Researcher: The surface our nanobody covers takes in two helical patches and nearby loops on a Mycobacteriales antitoxin Xre/MbcA/ParS-like toxin-binding domain-containing protein.

The target sequence is: MAADDPLSQQRVLFLADVFSRAQLAKWIGVSPSQTSRWASGEERPGPAAAPALIDLEHVYSRARLVWGGDSARIWMESANAFLGGARPLDVLLTDGPARVLQALDAEMWGGAA

The starting nanobody is: QVQLQESGGGLVQAGGSLRLSCAASGSISSFSYTDWDRQAPGKQRELVATIISDGEIDYADSVKGRFTISRDNAKNTVYLQMNSLKPEDTAVYYCNAARRNGHRLSGLYWGQGTQVTVSS

Predicted complex (target, then binder):
Amino acid sequence: MAADDPLSQQRVLFLADVFSRAQLAKWIGVSPSQTSRWASGEERPGPAAAPALIDLEHVYSRARLVWGGDSARIWMESANAFLGGARPLDVLLTDGPARVLQALDAEMWGGAA
Amino acid sequence: QVQLQESGGGLVQAGGSLRLSCAASGSISSFSYTDWDRQAPGKQRELVATIISDGEIDYADSVKGRFTISRDNAKNTVYLQMNSLKPEDTAVYYCNAARRNGHRLSGLYWGQGTQVTVSS
């Protein structure tokens, strides 16, 4: 049996700790006060926001397996040659996770030590 | 495709004021959000102020009470009024904006930046 309600609050708390509440709000398309209400449990993310939160957590968690926490966040926020100079985070927010995961694979193949 | 152009930066003495403008080449009424960010030499870029499509506004703690973000939809311009400026406010200020379609951004636009220098 899946327990979906507790996961949305935990997901928001995790992402806000990594990226800040203000930045998360901007990227998801909501106010910082709405993000705070999600983190407190007063409110849950709606259908416009929930997929974006899931995609962000998915990509960050995959990058974290490669580099660890701070390096994964920095990678997501830094210009990336595979993406033509775009930041993986920006590509994620506009195009979804597929190209970002390809960029991550390219780092593993081309960026060995 | 929207272009953003910042203006209004310059040199100002501590305690002074500046008003930055971010002029868009298209309608700003459809933006999901508009931000002012800044980056000082040797530091990471930081969010200064944001205005969301529903009108909600947020500021970095370091500028609360001193800076005001606003928008004029008729002029397709977002402003940052900066009062009581301090030397630590010295940075390149960038505006950026996004449009959204459902849960994804349909466009993400960045300006080139305007230098603000606050002398002591």

Modeller: CDR1 lies against the target's Lys26, while CDR3 reaches from the target's Trp27 to Ala48, Asp55 and the helix bearing Asp90, Leu93 and Thr94. Numbering is sequential along each chain, with no antibody scheme. Every structure and binding effect here is a model's prediction, and none is measured. Each variant is compared with the template, the best design so far.

Researcher: What happens with tryptophan in place of Tyr33, isoleucine in place of Asp58, leucine in place of Gly102 and methionine in place of Leu108?

Modeller: Predicted affinity is far lower, so the template stays. There, Tyr33 rests on the target's Lys26 and Leu108 on its Asp90, while Asp58 and Gly102 make little or no contact. The variant has no reliable placement. Larger side chains may crowd the interface, but no single edit can be blamed.

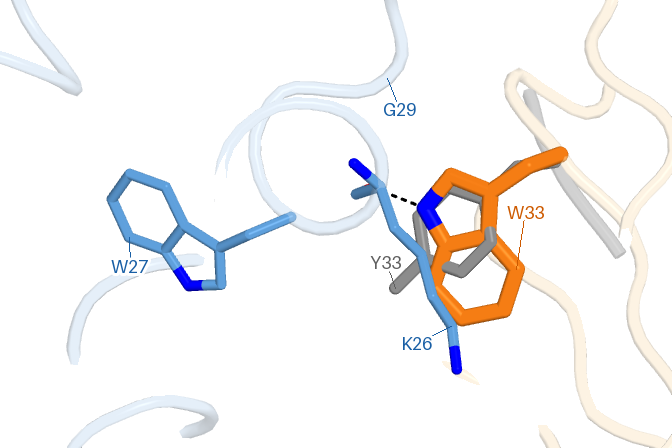
Tryptophan in place of Tyr33 near the target's Lys26, Trp27 and Gly29, with the old side chain gray, the new one orange and target residues blue. Dashes in these pictures mark polar contacts in a single prediction; some don't hold up in repeat predictions, and the text doesn't count them.

Researcher: In CDR2, what about tyrosine in place of Thr50, leucine in place of Ile52 and isoleucine in place of Glu56?

Modeller: Together they are predicted to boost binding, and all three enter the template. Thr50 has no stable contact, whereas tyrosine reaches the target's Ala22 and Lys26. Leu52 settles on the target's Gly29 and Val30, and Ile56 on Ser31, where their predecessors only graze the surface. The binder's Leu105 loses the target's Thr94, but the added nonpolar contact plausibly outweighs that.

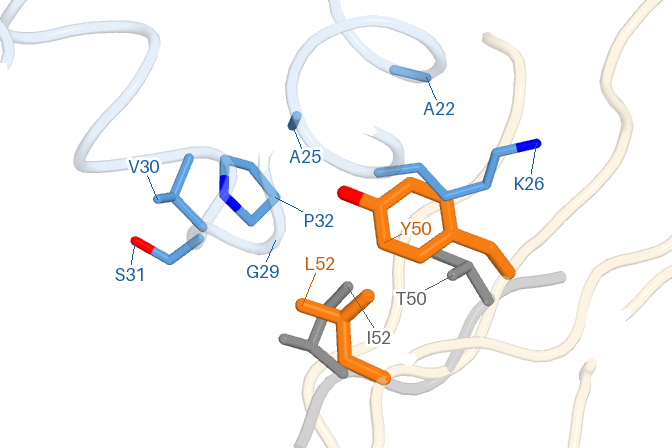
Tyrosine in place of Thr50 and leucine in place of Ile52, with the target's Ala22, Lys26, Gly29 and Val30.

Researcher: And alanine in place of Asp35, in CDR1?

Modeller: That is predicted to be severely damaging, and Asp35 stays. Its carboxylate forms a salt bridge with the target's Lys26. Alanine cannot pair with that positive charge, and the model no longer settles on a binding position, which suggests the bridge is an anchor.

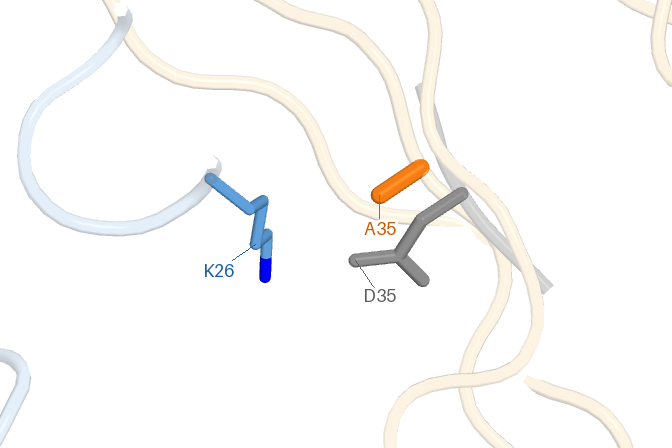
Alanine in place of Asp35 beside the target's Lys26.

Researcher: Take leucine in place of Phe31, methionine in place of Thr34, threonine in place of Arg99 and isoleucine in place of Leu108.

Modeller: This variant is superior by the score and becomes the template. Positions 31, 34 and 99 have no lasting target contact before or after. Ile108 keeps leucine's contacts with the target's Asp90 and Thr94 and adds Leu93. The binder's His103 gains packing on Ala48 and its Trp110 a hydrogen bond to Asp90, while its Arg104 loses Asp95 and its Leu105 a backbone hydrogen bond to Leu93. CDR3 may sit better, though the credit belongs to the set.

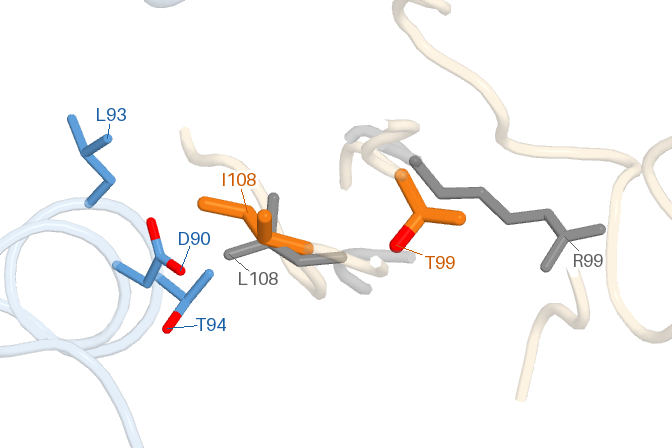
Isoleucine in place of Leu108 and threonine in place of Arg99, with the target's Asp90, Leu93 and Thr94.

Researcher: How about tryptophan in place of Tyr50, lysine in place of Ile56, aspartate in place of Arg104 and alanine in place of Gly107?

Modeller: Predicted affinity falls sharply, and none is kept. In the template, Arg104 forms a salt bridge with the target's Asp55, hydrogen-bonds to the Leu92 backbone and lies against Thr94. Aspartate would bring like charges together, a plausible cause. But the packing residues Tyr50 and Ile56 change too, as does the peripheral Gly107, and no dependable pose emerges.

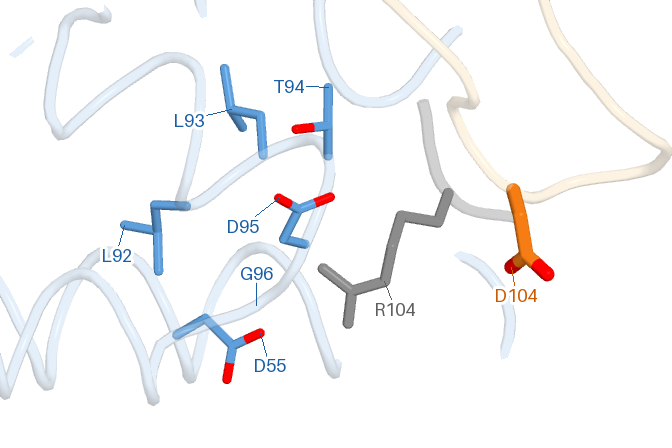
Aspartate in place of Arg104, laid onto the template's pose, near the target's Asp55 and Leu92 through Gly96.

Researcher: What does valine in place of Ile108 do?

Modeller: It is predicted to be tolerated, with about the same result, so isoleucine remains. Valine, one carbon shorter, keeps the target's Asp90 but loses Leu93 and Thr94. Those extra contacts apparently add little.

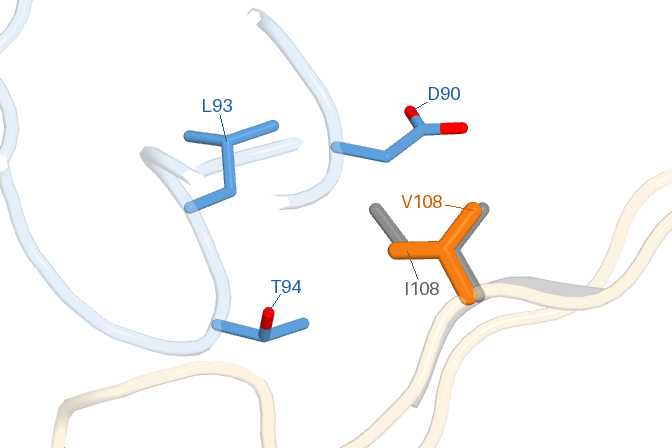
Valine in place of Ile108 with the target's Asp90, Leu93 and Thr94.

Researcher: Consider threonine in place of Tyr33, histidine in place of Tyr50, phenylalanine in place of Leu52 and alanine in place of Ile56.

Modeller: The combination is predicted to diminish binding greatly and is dropped. The template's Tyr33, Tyr50 and Leu52 all press on the target's Lys26, and Ile56 covers Ser31. A lysine's long hydrocarbon stem suits such neighbours. Reshaping them together probably spoils that fit, although the variant's placement is too uncertain to show how.

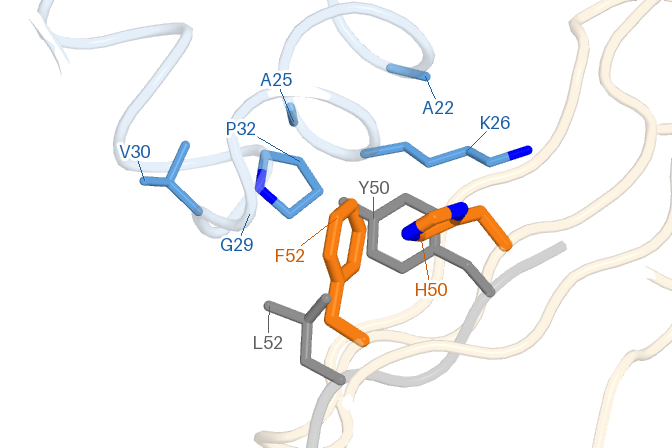
Phenylalanine in place of Leu52 and histidine in place of Tyr50, near the target's Ala22, Lys26 and Gly29.

Researcher: In CDR3, what about tyrosine in place of Arg100?

Modeller: It is far inferior by the score, so arginine stays. Arg100 hydrogen-bonds to the target's backbone at Trp27 and Ile28, where a helix ends. Helix ends expose carbonyl oxygens, which suit arginine's positive charge and multiple donors. Tyrosine probably cannot reproduce this, and the variant finds no convincing pose.

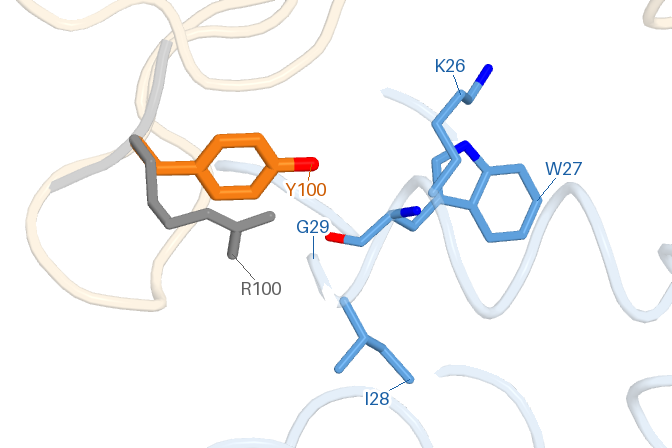
Tyrosine in place of Arg100, laid onto the template's pose, beside the target's Lys26 through Gly29.

Researcher: And leucine in place of Asp58, in CDR2?

Modeller: Predicted affinity is higher, and Leu58 joins the template. Aspartate touches the target's Pro32, while leucine spans both Pro32 and Ala22, nonpolar residues that probably favor a hydrocarbon over a charge. The binder's Tyr50 gains a hydrogen bond to the Ala22 backbone and its Arg104 one to the Leu93 backbone, though its Leu47 loses Ala22 and its Leu52 loses Gly29.

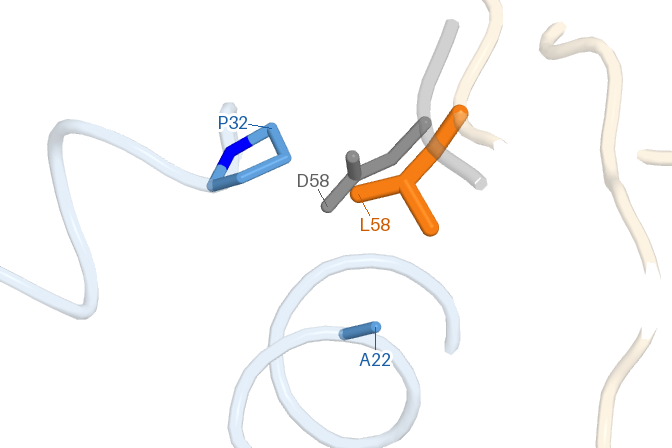
Leucine in place of Asp58 with the target's Ala22 and Pro32.

Researcher: In the same loop, what about serine in place of Asp54?

Modeller: The edit is predicted to be advantageous and is carried forward. Neither side chain keeps in touch with the target, so contacts do not explain the gain. Removing a negative charge could act indirectly, but that is conjecture.

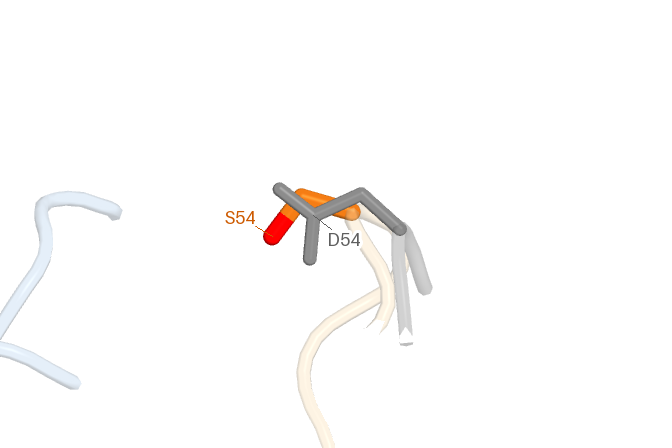
Serine in place of Asp54, with no target residue close enough to draw.

Researcher: What happens with lysine in place of Tyr33?

Modeller: Predicted binding is greatly diminished, and tyrosine is retained. Its ring lies against the target's Lys26 and Trp27. Lysine removes that flat surface and puts a positive charge near another, and either could explain why no clear pose survives.

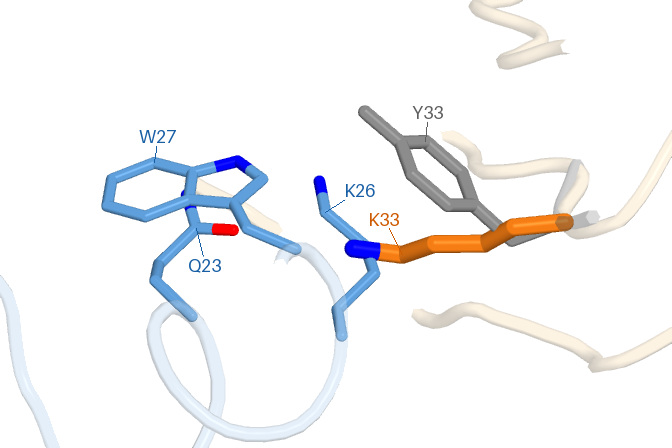
Lysine in place of Tyr33, laid onto the template's pose, near the target's Gln23, Lys26 and Trp27.

Researcher: Take threonine in place of Leu52, aspartate in place of Leu58, tyrosine in place of His103 and tyrosine in place of Ile108.

Modeller: By the score this is much inferior, leaving the template unchanged. Polar residues replace the leucines covering the target's Lys26, Ala22 and Pro32, and larger rings replace the residues against its Ala48 and Asp90 helix. Restoring Asp58 undoes an earlier gain, but without a trustworthy pose I cannot apportion the loss.

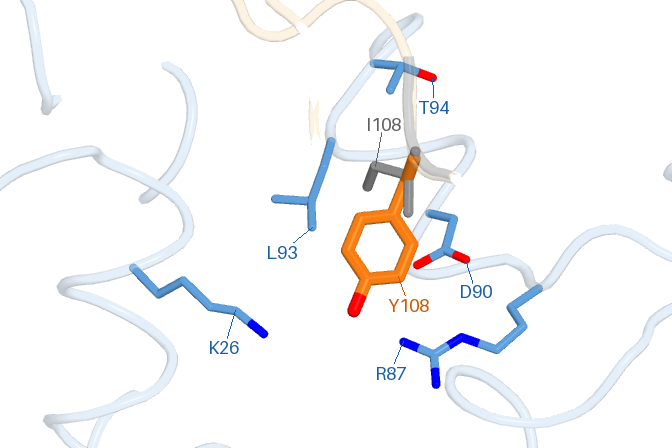
Tyrosine in place of Ile108, laid onto the template's pose, near the target's Arg87, Asp90, Leu93 and Thr94.

Researcher: And phenylalanine in place of Gly107, in CDR3?

Modeller: Predicted affinity is much lower, so glycine stays. Both residues merely brush the target's Thr94, which leaves the drop unexplained. The loop may need glycine's flexibility or small size.

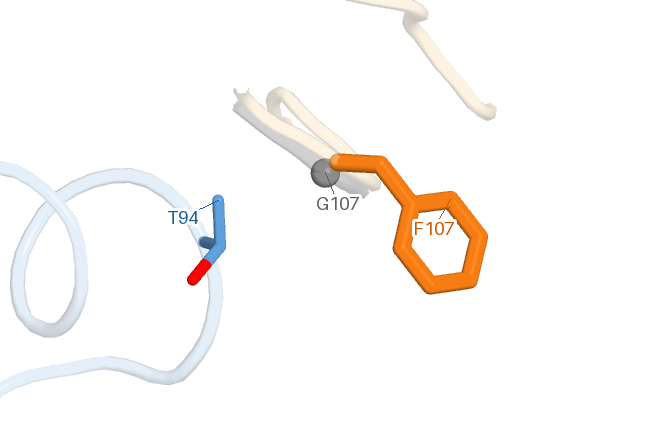
Phenylalanine in place of Gly107 beside the target's Thr94.

Researcher: How about threonine in place of Tyr50, aspartate in place of Ile56, serine in place of Asn101 and leucine in place of Ile108?

Modeller: The set is predicted to be highly damaging and is not adopted. Thr50 still touches the target's Lys26 but loses both the packing and the hydrogen bond at Ala22. Asp56 meets Pro32 instead of Ser31, Leu108 loses Leu93, and position 101 stays out of contact. Elsewhere, the binder's Arg100 and Leu105 gain hydrogen bonds to the target backbone, but its Tyr33, Gln44 and Arg104 lose packing on Trp27, Ile74 and Thr94, respectively. The thinner packing may be responsible.

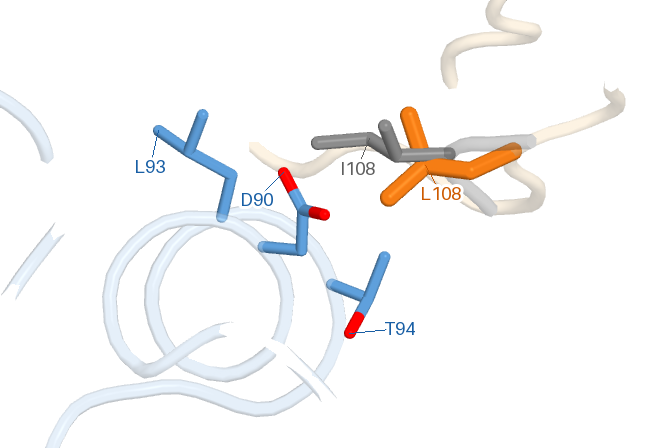
Leucine in place of Ile108 with the target's Asp90, Leu93 and Thr94.

Researcher: Within CDR3, what about isoleucine in place of Asn96, tyrosine in place of Arg104 and serine in place of Leu105?

Modeller: These are predicted to diminish binding markedly, so the template holds. Tyrosine cannot form Arg104's salt bridge with the target's Asp55, and serine offers Leu93 much less nonpolar surface than Leu105 does. Asn96 only skims the target's Lys26. The variant's position is unresolved, so these are suspected causes.

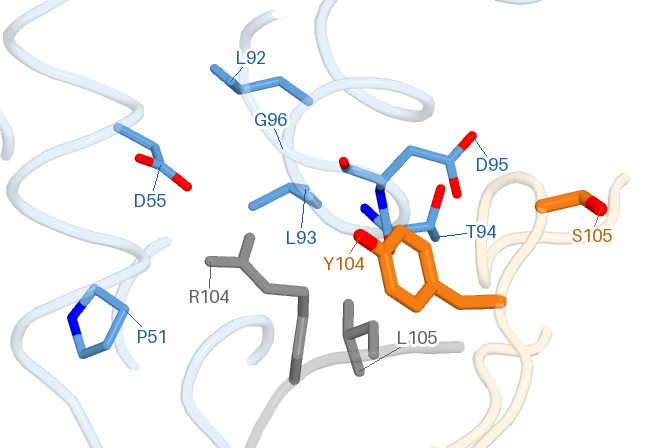
Tyrosine in place of Arg104 and serine in place of Leu105, laid onto the template's pose, near the target's Asp55, Leu93 and Thr94.

Researcher: Consider isoleucine in place of Tyr33, leucine in place of His103 and lysine in place of Arg104.

Modeller: The variant is far inferior by the score and is set aside. It removes the rings that meet the target's Lys26, Trp27 and Ala48, and has no well-defined pose. Lysine preserves the charge that pairs with the target's Asp55, though with less reach. Whether it would suffice as a lone edit is unknown.

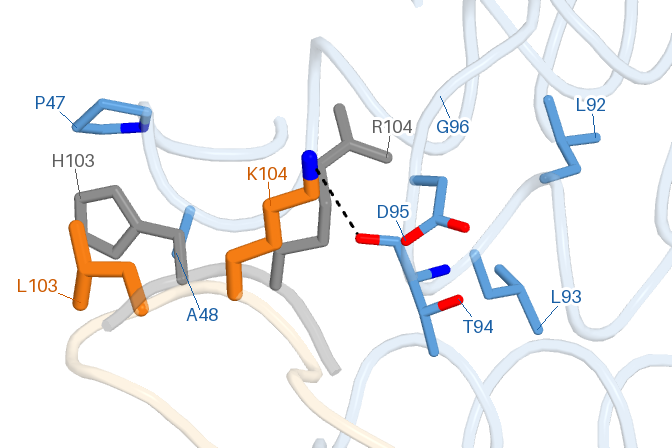
Lysine in place of Arg104 and leucine in place of His103, near the target's Ala48 and Leu92 through Gly96.

Researcher: And arginine in place of Tyr33, glutamate in place of Asp35, proline in place of Leu58 and glutamate in place of Ser106?

Modeller: Predicted affinity drops steeply, and nothing is carried forward. Arginine would put a positive charge by the target's Lys26, and the longer Glu35 might misalign the salt bridge. Proline could distort the backbone where Leu58 covers Ala22 and Pro32, while Ser106 hardly meets the target. With no credible pose, these effects cannot be separated.

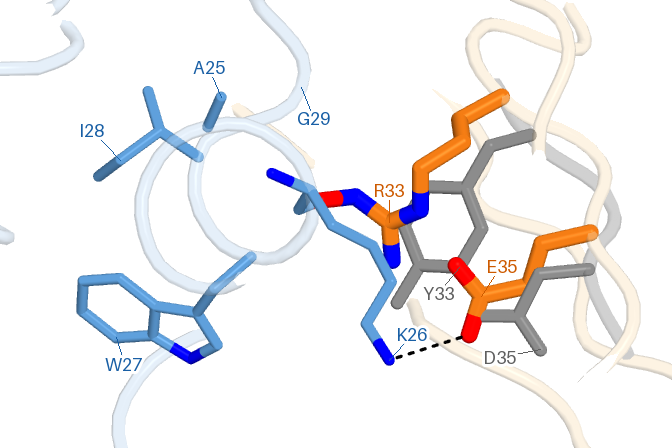
Arginine in place of Tyr33 and glutamate in place of Asp35, beside the target's Ala25 through Gly29.

Researcher: Which design is best overall?

Modeller: The template that acquires Ser54. It also carries the new Leu31, Met34, Tyr50, Leu52, Ile56, Leu58, Thr99 and Ile108. Its predicted affinity is far higher than the starting design's, and its interface is modelled with confidence.

Its sequence is: QVQLQESGGGLVQAGGSLRLSCAASGSISSLSYMDWDRQAPGKQRELVAYILSSGIILYADSVKGRFTISRDNAKNTVYLQMNSLKPEDTAVYYCNAATRNGHRLSGIYWGQGTQVTVSS

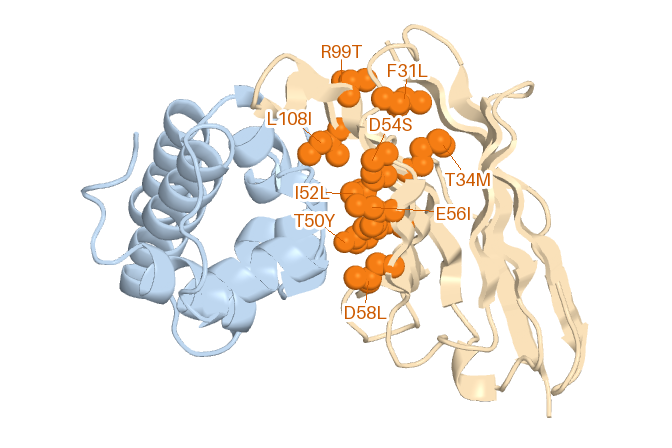
The whole final complex, with the target pale blue, the binder pale orange and side chains that differ from the start as orange spheres.

Researcher: So what does this target want from a binder?

Modeller: The predictions favor enclosing the target's Lys26 with the binder's Asp35 for charge and Tyr33, Tyr50 and Leu52 for packing. They favor nonpolar side chains at binder positions 56 and 58, over the target's Ser31, Ala22 and Pro32, and a serine at 54 over aspartate. In CDR3, they favor Arg100 against the backbone of the target's Trp27 and Ile28. The best design also pairs Arg104 with the target's Asp55, sets His103 on Ala48, and lays Leu105, Ile108 and framework Trp110 along the Asp90 helix, although evidence for Arg104, His103 and Leu105 comes only from grouped edits. Isoleucine or valine serves at 108. The clearest things to avoid, each predicted to be damaging alone, are alanine at 35, lysine at 33, tyrosine at 100 and phenylalanine at 107.